The site on the endoribonuclease YbeY from Cyanophyceae poses a mixed chemical problem. Its helices and loops present nonpolar side chains interspersed with polar backbone groups, so a binder has to cover greasy surface while replacing the hydrogen bonds of the water it displaces.

The target sequence is: MANHELTVEVEVFGEAIAEVEAIAPATTWQTWLQTWLRQLAPTLSPIQAYELSLQFTTDAGIAALNRDFRQQDRPTDVLSFAGVDDTPLPLAVLATIPFNLGDLVISVETAQKQCDAHGHSLREELAWLAAHGLLHLLGWDHPDEAQLQAMWAMQRSLLASVGLSLPESAYVAETG

The starting binder, an antibody Fv, is: VH: QVQLQESGPGLVKPSQTLSLTCSFSGFSINNRGIRLGWIRQPSGKGLEWLAYILFNGAAFYNPSLKSRLTISKDTSKNQVSLKITSVTAADTAVYFCARQYGSPFDYWGQGTLVTVSS VL: DIQMTQSTSSLSASVGDRVTITCRASQRIGLNLAWYQQKPGKAVKLLIYYTFLLESGVPSRFSGSGSGTDYTLTISSLQQEDFATYFCQQGIYNTPTFGQGTKLEIK

All structures and binding changes here are computed, not measured. Binder residues are marked HC (heavy chain) or LC (light chain) and numbered sequentially along each chain; unmarked residues belong to the target. At the outset, the HC lies against T43, L44, P46 and F99, while the LC covers Q39 to A41, W140 and the helix bearing M154.

The first variant combines HC R32I, HC N56I and LC N94S, and there is reason to expect that it binds much more weakly. In the starting design, HC R32 in CDR-H1 rests against A82 and F99 and hydrogen bonds to the backbone of N100 and L101. HC N56 meets P88, and LC N94 touches T43 and bonds to the S45 backbone. The variant cannot be placed reliably on the target, and the loss cannot be assigned to any one edit.

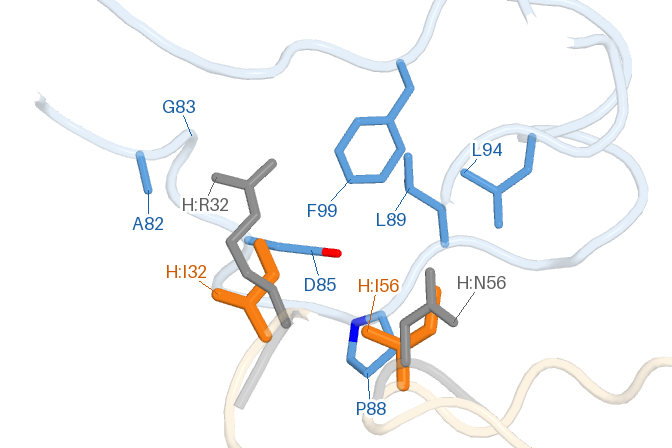
HC R32I and HC N56I are laid onto the earlier pose near A82, P88 and F99, with old side chains gray, new ones orange and target residues blue. Dashes in these pictures mark polar contacts in a single prediction; some don't hold up in repeat predictions, and the text doesn't count them.

Given HC A59G, HC Y101K and LC Y93L, predicted binding stays about level. HC position 59 only grazes L91 either way. The lysine gives up the hydrogen bond from HC Y101 to the G139 backbone, and the leucine keeps Q48 but loses H4, while HC A58 settles against L91. The lost contacts may be worth little or may be compensated. The starting design is retained.

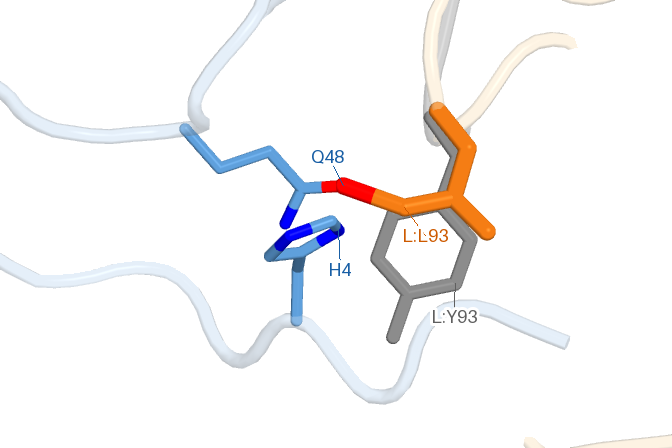
LC Y93L is shown beside H4 and Q48.

In silico, the HC A58F variant's affinity improves over the best design so far. The alanine in CDR-H2 scarcely reaches L91 and L94, whereas the phenylalanine lies against both, and against P46 and A95 as well. These residues form a nonpolar patch, and burying it under a ring is the likely source of the gain. The edit is carried forward.

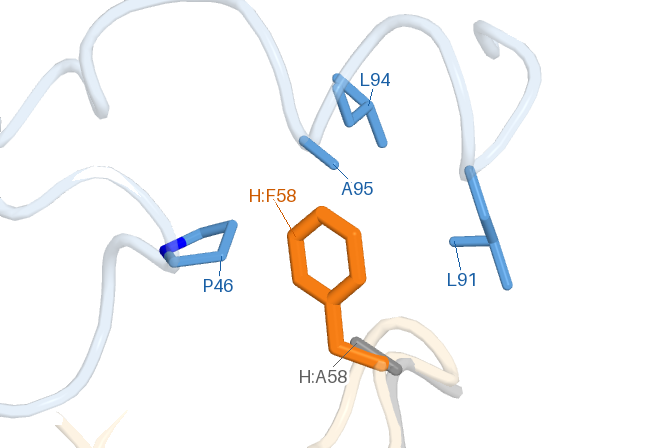
HC A58F is shown with P46, L91, L94 and A95.

LC Y93R is expected to make binding much weaker. The tyrosine in CDR-L3 leans on Q48, and with arginine in its place no dependable pose emerges. The edit exchanges a ring for a flexible, charged chain, but the contacts do not explain so large an effect. It is set aside.

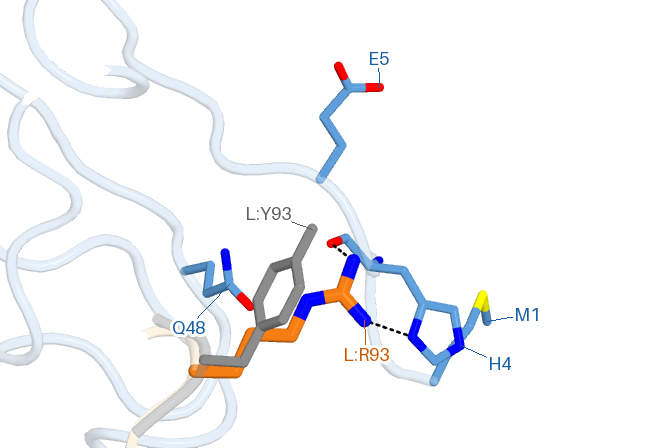
LC Y93R is shown near H4, E5 and Q48.

With HC R32W, LC Q27M and LC I29T, modelled binding drops sharply. Neither LC position has a steady contact beforehand, whereas HC R32 bonds to the backbone of N100 and L101. Tryptophan cannot reproduce arginine's spread of hydrogen bond donors, which makes that edit the natural suspect, although it is not isolated and the variant's placement is uncertain. None of the edits is kept.

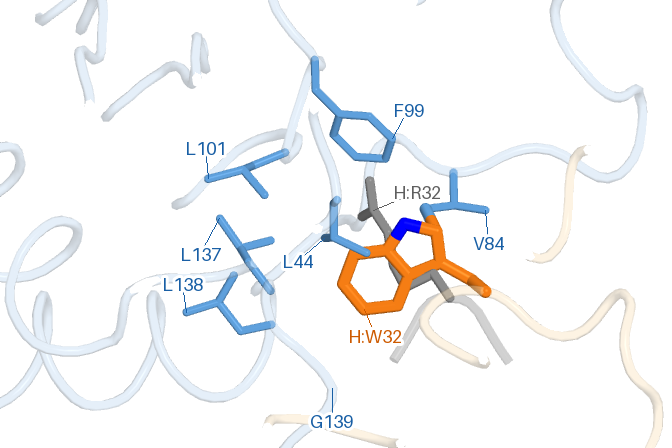
HC R32W is shown among L44, F99, L101 and L137.

The computed affinity of the LC L53Y variant falls far below that of the best design so far. The leucine in CDR-L2 sits against W140, A150 and M154. In the variant the binder adopts a different pose, with the tyrosine against P88, L89 and P90 and bonded to the P88 backbone. The larger side chain probably fits poorly in the original site, and leucine stays.

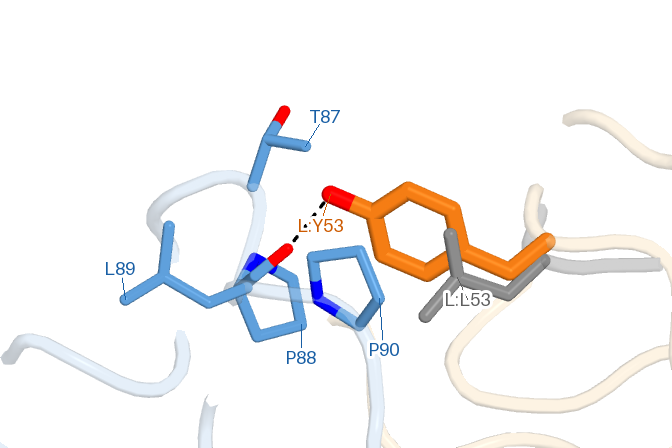
LC L53Y is shown near P88, L89 and P90, with the old binder laid onto the new pose.

There is reason to expect that HC S28P, HC I34L and LC Y93R together weaken binding greatly. Of the original residues, only LC Y93 has a steady partner, Q48, and the variant yields no trustworthy pose. The HC edits might alter the shape of CDR-H1, but their effect cannot be separated from that of the arginine. The variant is dropped.

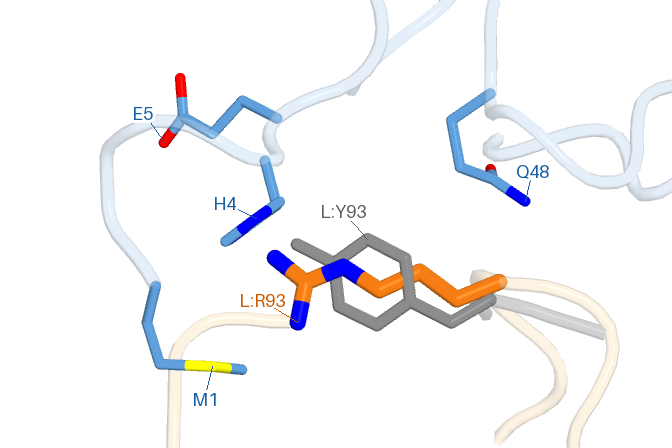
LC Y93R is laid onto the earlier pose near H4, E5 and Q48.

Given HC G33A, HC F55Y and HC G102F, predicted binding rises. The glycines only brush the target, but HC A33 now rests on G139, and HC F102 in CDR-H3 covers G139 and W140. HC Y55, by contrast, has a looser contact with F99 than the phenylalanine it replaces. Filling the space over the G139 and W140 loop plausibly accounts for the gain, although no edit is tested alone. All three are carried forward.

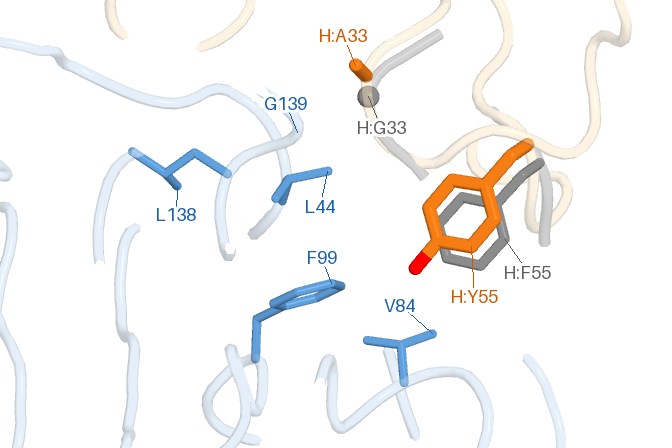
HC F55Y and HC G33A are shown with L44, F99, L138 and G139.

In silico, the variant with HC Y52F, LC Y50R and LC F52P declines steeply in affinity. HC Y52 hardly meets T43, but the LC residues are well engaged: LC Y50 bonds to the L40 backbone and lies against L40, W140 and M154, while LC F52 covers A153, M154 and S157. No reliable pose remains. Stripping the CDR-L2 rings from this largely nonpolar surface is a likely cause, and the edits are discarded.

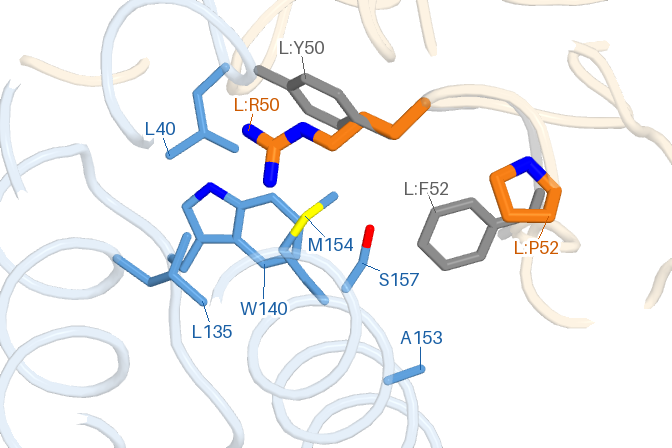
LC Y50R and LC F52P are laid onto the earlier pose near L40, W140, A153 and M154.

LC L53F is expected to make binding much weaker. The phenylalanine keeps the leucine's contacts with W140 and A150 and adds A153 and M154. Its neighbours pay for this, as LC F52 loses M154 and S157 and LC L31 no longer rests against Q39. As with tyrosine, a ring here appears too bulky for the surrounding fit, so leucine again stays.

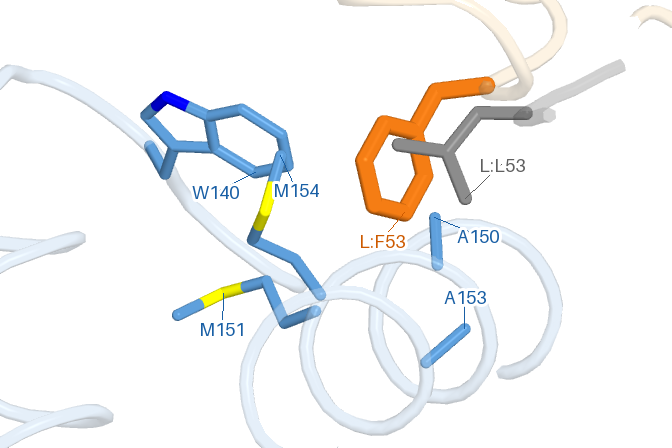
LC L53F is shown with W140, A150, A153 and M154.

With HC R32I alone, modelled binding drops sharply. In the best design so far, the arginine touches A82 and F99 and bonds to the backbone of L101 and L137. Isoleucine finds nonpolar contacts with L44, V84 and F99, but its side chain cannot donate a hydrogen bond. HC L54 also loses L44, and HC F58 loses L94 and A95. The arginine therefore seems to anchor the HC through the target's backbone, and it is retained.

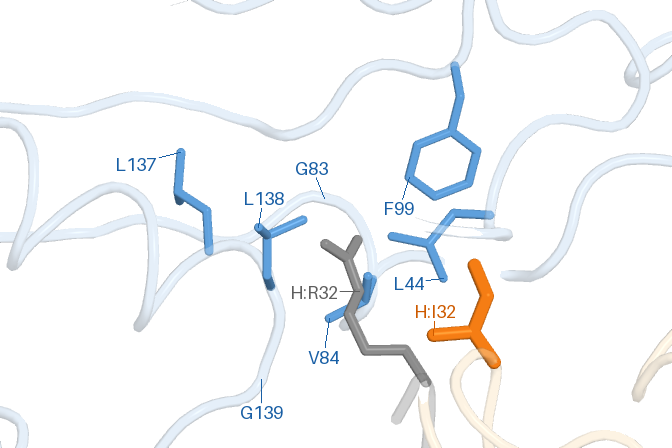
HC R32I is shown among L44, V84, F99 and L137.

The computed affinity of the variant with HC R32M, HC R35W and HC Y55W falls far below that of the best design so far. The methionine reaches V84 and F99 without the arginine's backbone bonds. HC W35 keeps a bond to the T43 backbone but loses the one to its side chain, and HC W55 moves onto P88 and L94. The pose shifts, parting HC L54 from L44, HC F58 from L94 and HC F102 from W140. Losing the anchor could suffice, though the added bulk may contribute. The variant is not kept.

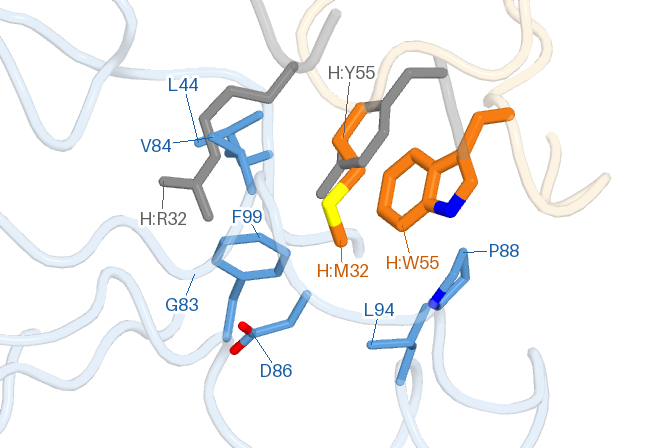
HC R32M and HC Y55W are shown with V84, P88, L94 and F99.

There is reason to expect that the reversions HC A33G, HC F58A and HC F102G make binding much weaker. The glycines let go of G139 and W140, and the alanine retains only L91 from its patch. LC Y93 regains H4, while LC N94 loses its bond to S45. The result supports the joint value of the larger side chains, which remain in place.

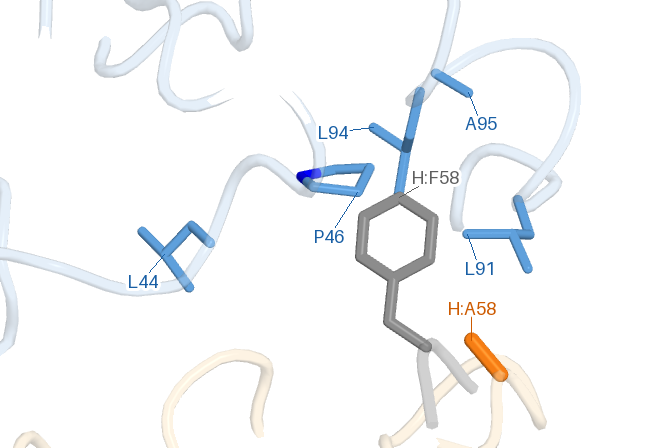
HC F58A is shown with P46, L91, L94 and A95.

Given HC Y55W, HC F58L and HC F102P, predicted binding stays about level. The leucine holds P46 and L91 but not L94 or A95, the proline holds W140 but not G139, and HC L54 loses L44. In return, the tryptophan settles against F99, and HC R32 gains contact with L101 and a bond to the N100 backbone. Gains and losses appear to cancel, leaving the best design so far unchanged.

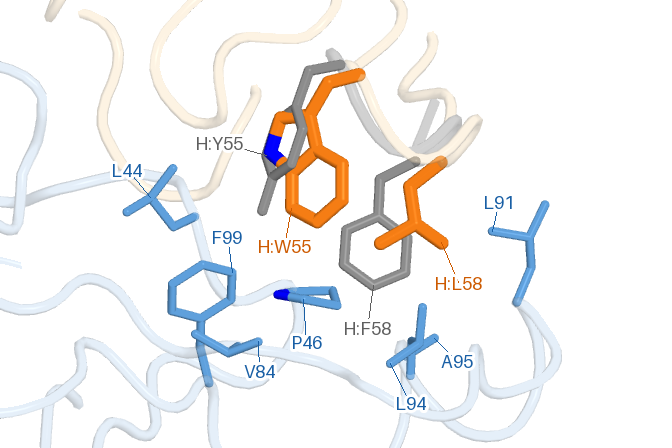
HC F58L and HC Y55W are shown with P46, L91, L94 and F99.

In silico, the variant with HC R35K, HC P104G and LC Y93R improves in affinity over the best design so far. The lysine rests against T43 and bonds to its side chain, giving up the arginine's bond to its backbone. HC position 104 has no steady contact before or after, LC R93 meets Q48 as the tyrosine does, and HC R32 gains L138. These small changes do not clearly explain the gain, though glycine might let CDR-H3 relax. Since LC Y93R accompanies large predicted losses in earlier variants, its effect seems to depend on the surrounding sequence. All three edits are kept.

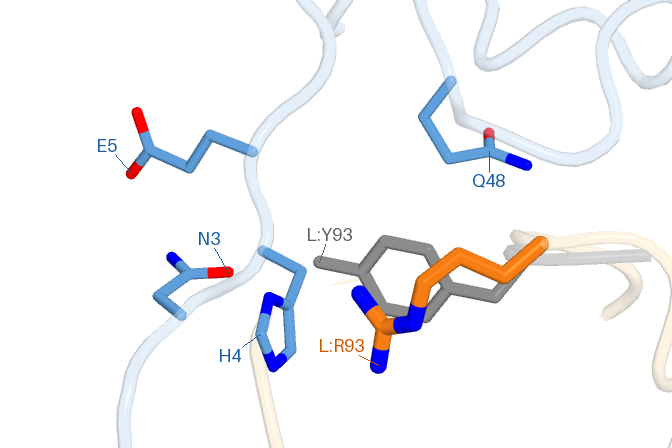
LC Y93R is shown with N3, H4, E5 and Q48.

This variant is the best overall, and it is predicted to bind far better than the starting design, with a confidently modelled interface. It carries HC G33A, HC R35K, HC F55Y, HC A58F, HC G102F, HC P104G and LC Y93R.

Its sequence is: VH: QVQLQESGPGLVKPSQTLSLTCSFSGFSINNRAIKLGWIRQPSGKGLEWLAYILYNGFAFYNPSLKSRLTISKDTSKNQVSLKITSVTAADTAVYFCARQYFSGFDYWGQGTLVTVSS VL: DIQMTQSTSSLSASVGDRVTITCRASQRIGLNLAWYQQKPGKAVKLLIYYTFLLESGVPSRFSGSGSGTDYTLTISSLQQEDFATYFCQQGIRNTPTFGQGTKLEIK

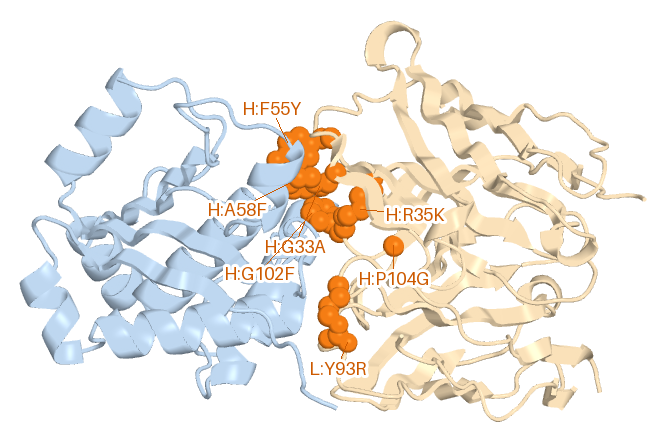
The whole final complex is shown with the target pale blue, the binder pale orange and side chains that differ from the start as orange spheres.

For this target, the predictions favor hydrogen bonds to exposed backbone, surrounded by well-fitted nonpolar contacts. On the HC, that means arginine at 32 to reach the backbone around L101 and L137, and a donor such as lysine at 35 for T43. A hydrophobic side chain at HC 58 should cover P46 and the L91 helix, with phenylalanine the best supported. Alanine at HC 33 and a nonpolar ring at HC 102 suit the G139 and W140 loop, although that evidence comes from combined edits.

On the LC, the favored designs keep LC L31 and LC N32 bonded to the backbone of Q39 and A41, aromatic rings at LC 50 and LC 52 over the surface around M154, and leucine at LC 53. Arginine at LC 93 is supported only in its final context. The predictions argue against trading HC R32 for a hydrophobic residue, removing the CDR-L2 rings together, or placing a ring at LC 53, where new local contacts come at the expense of the wider fit.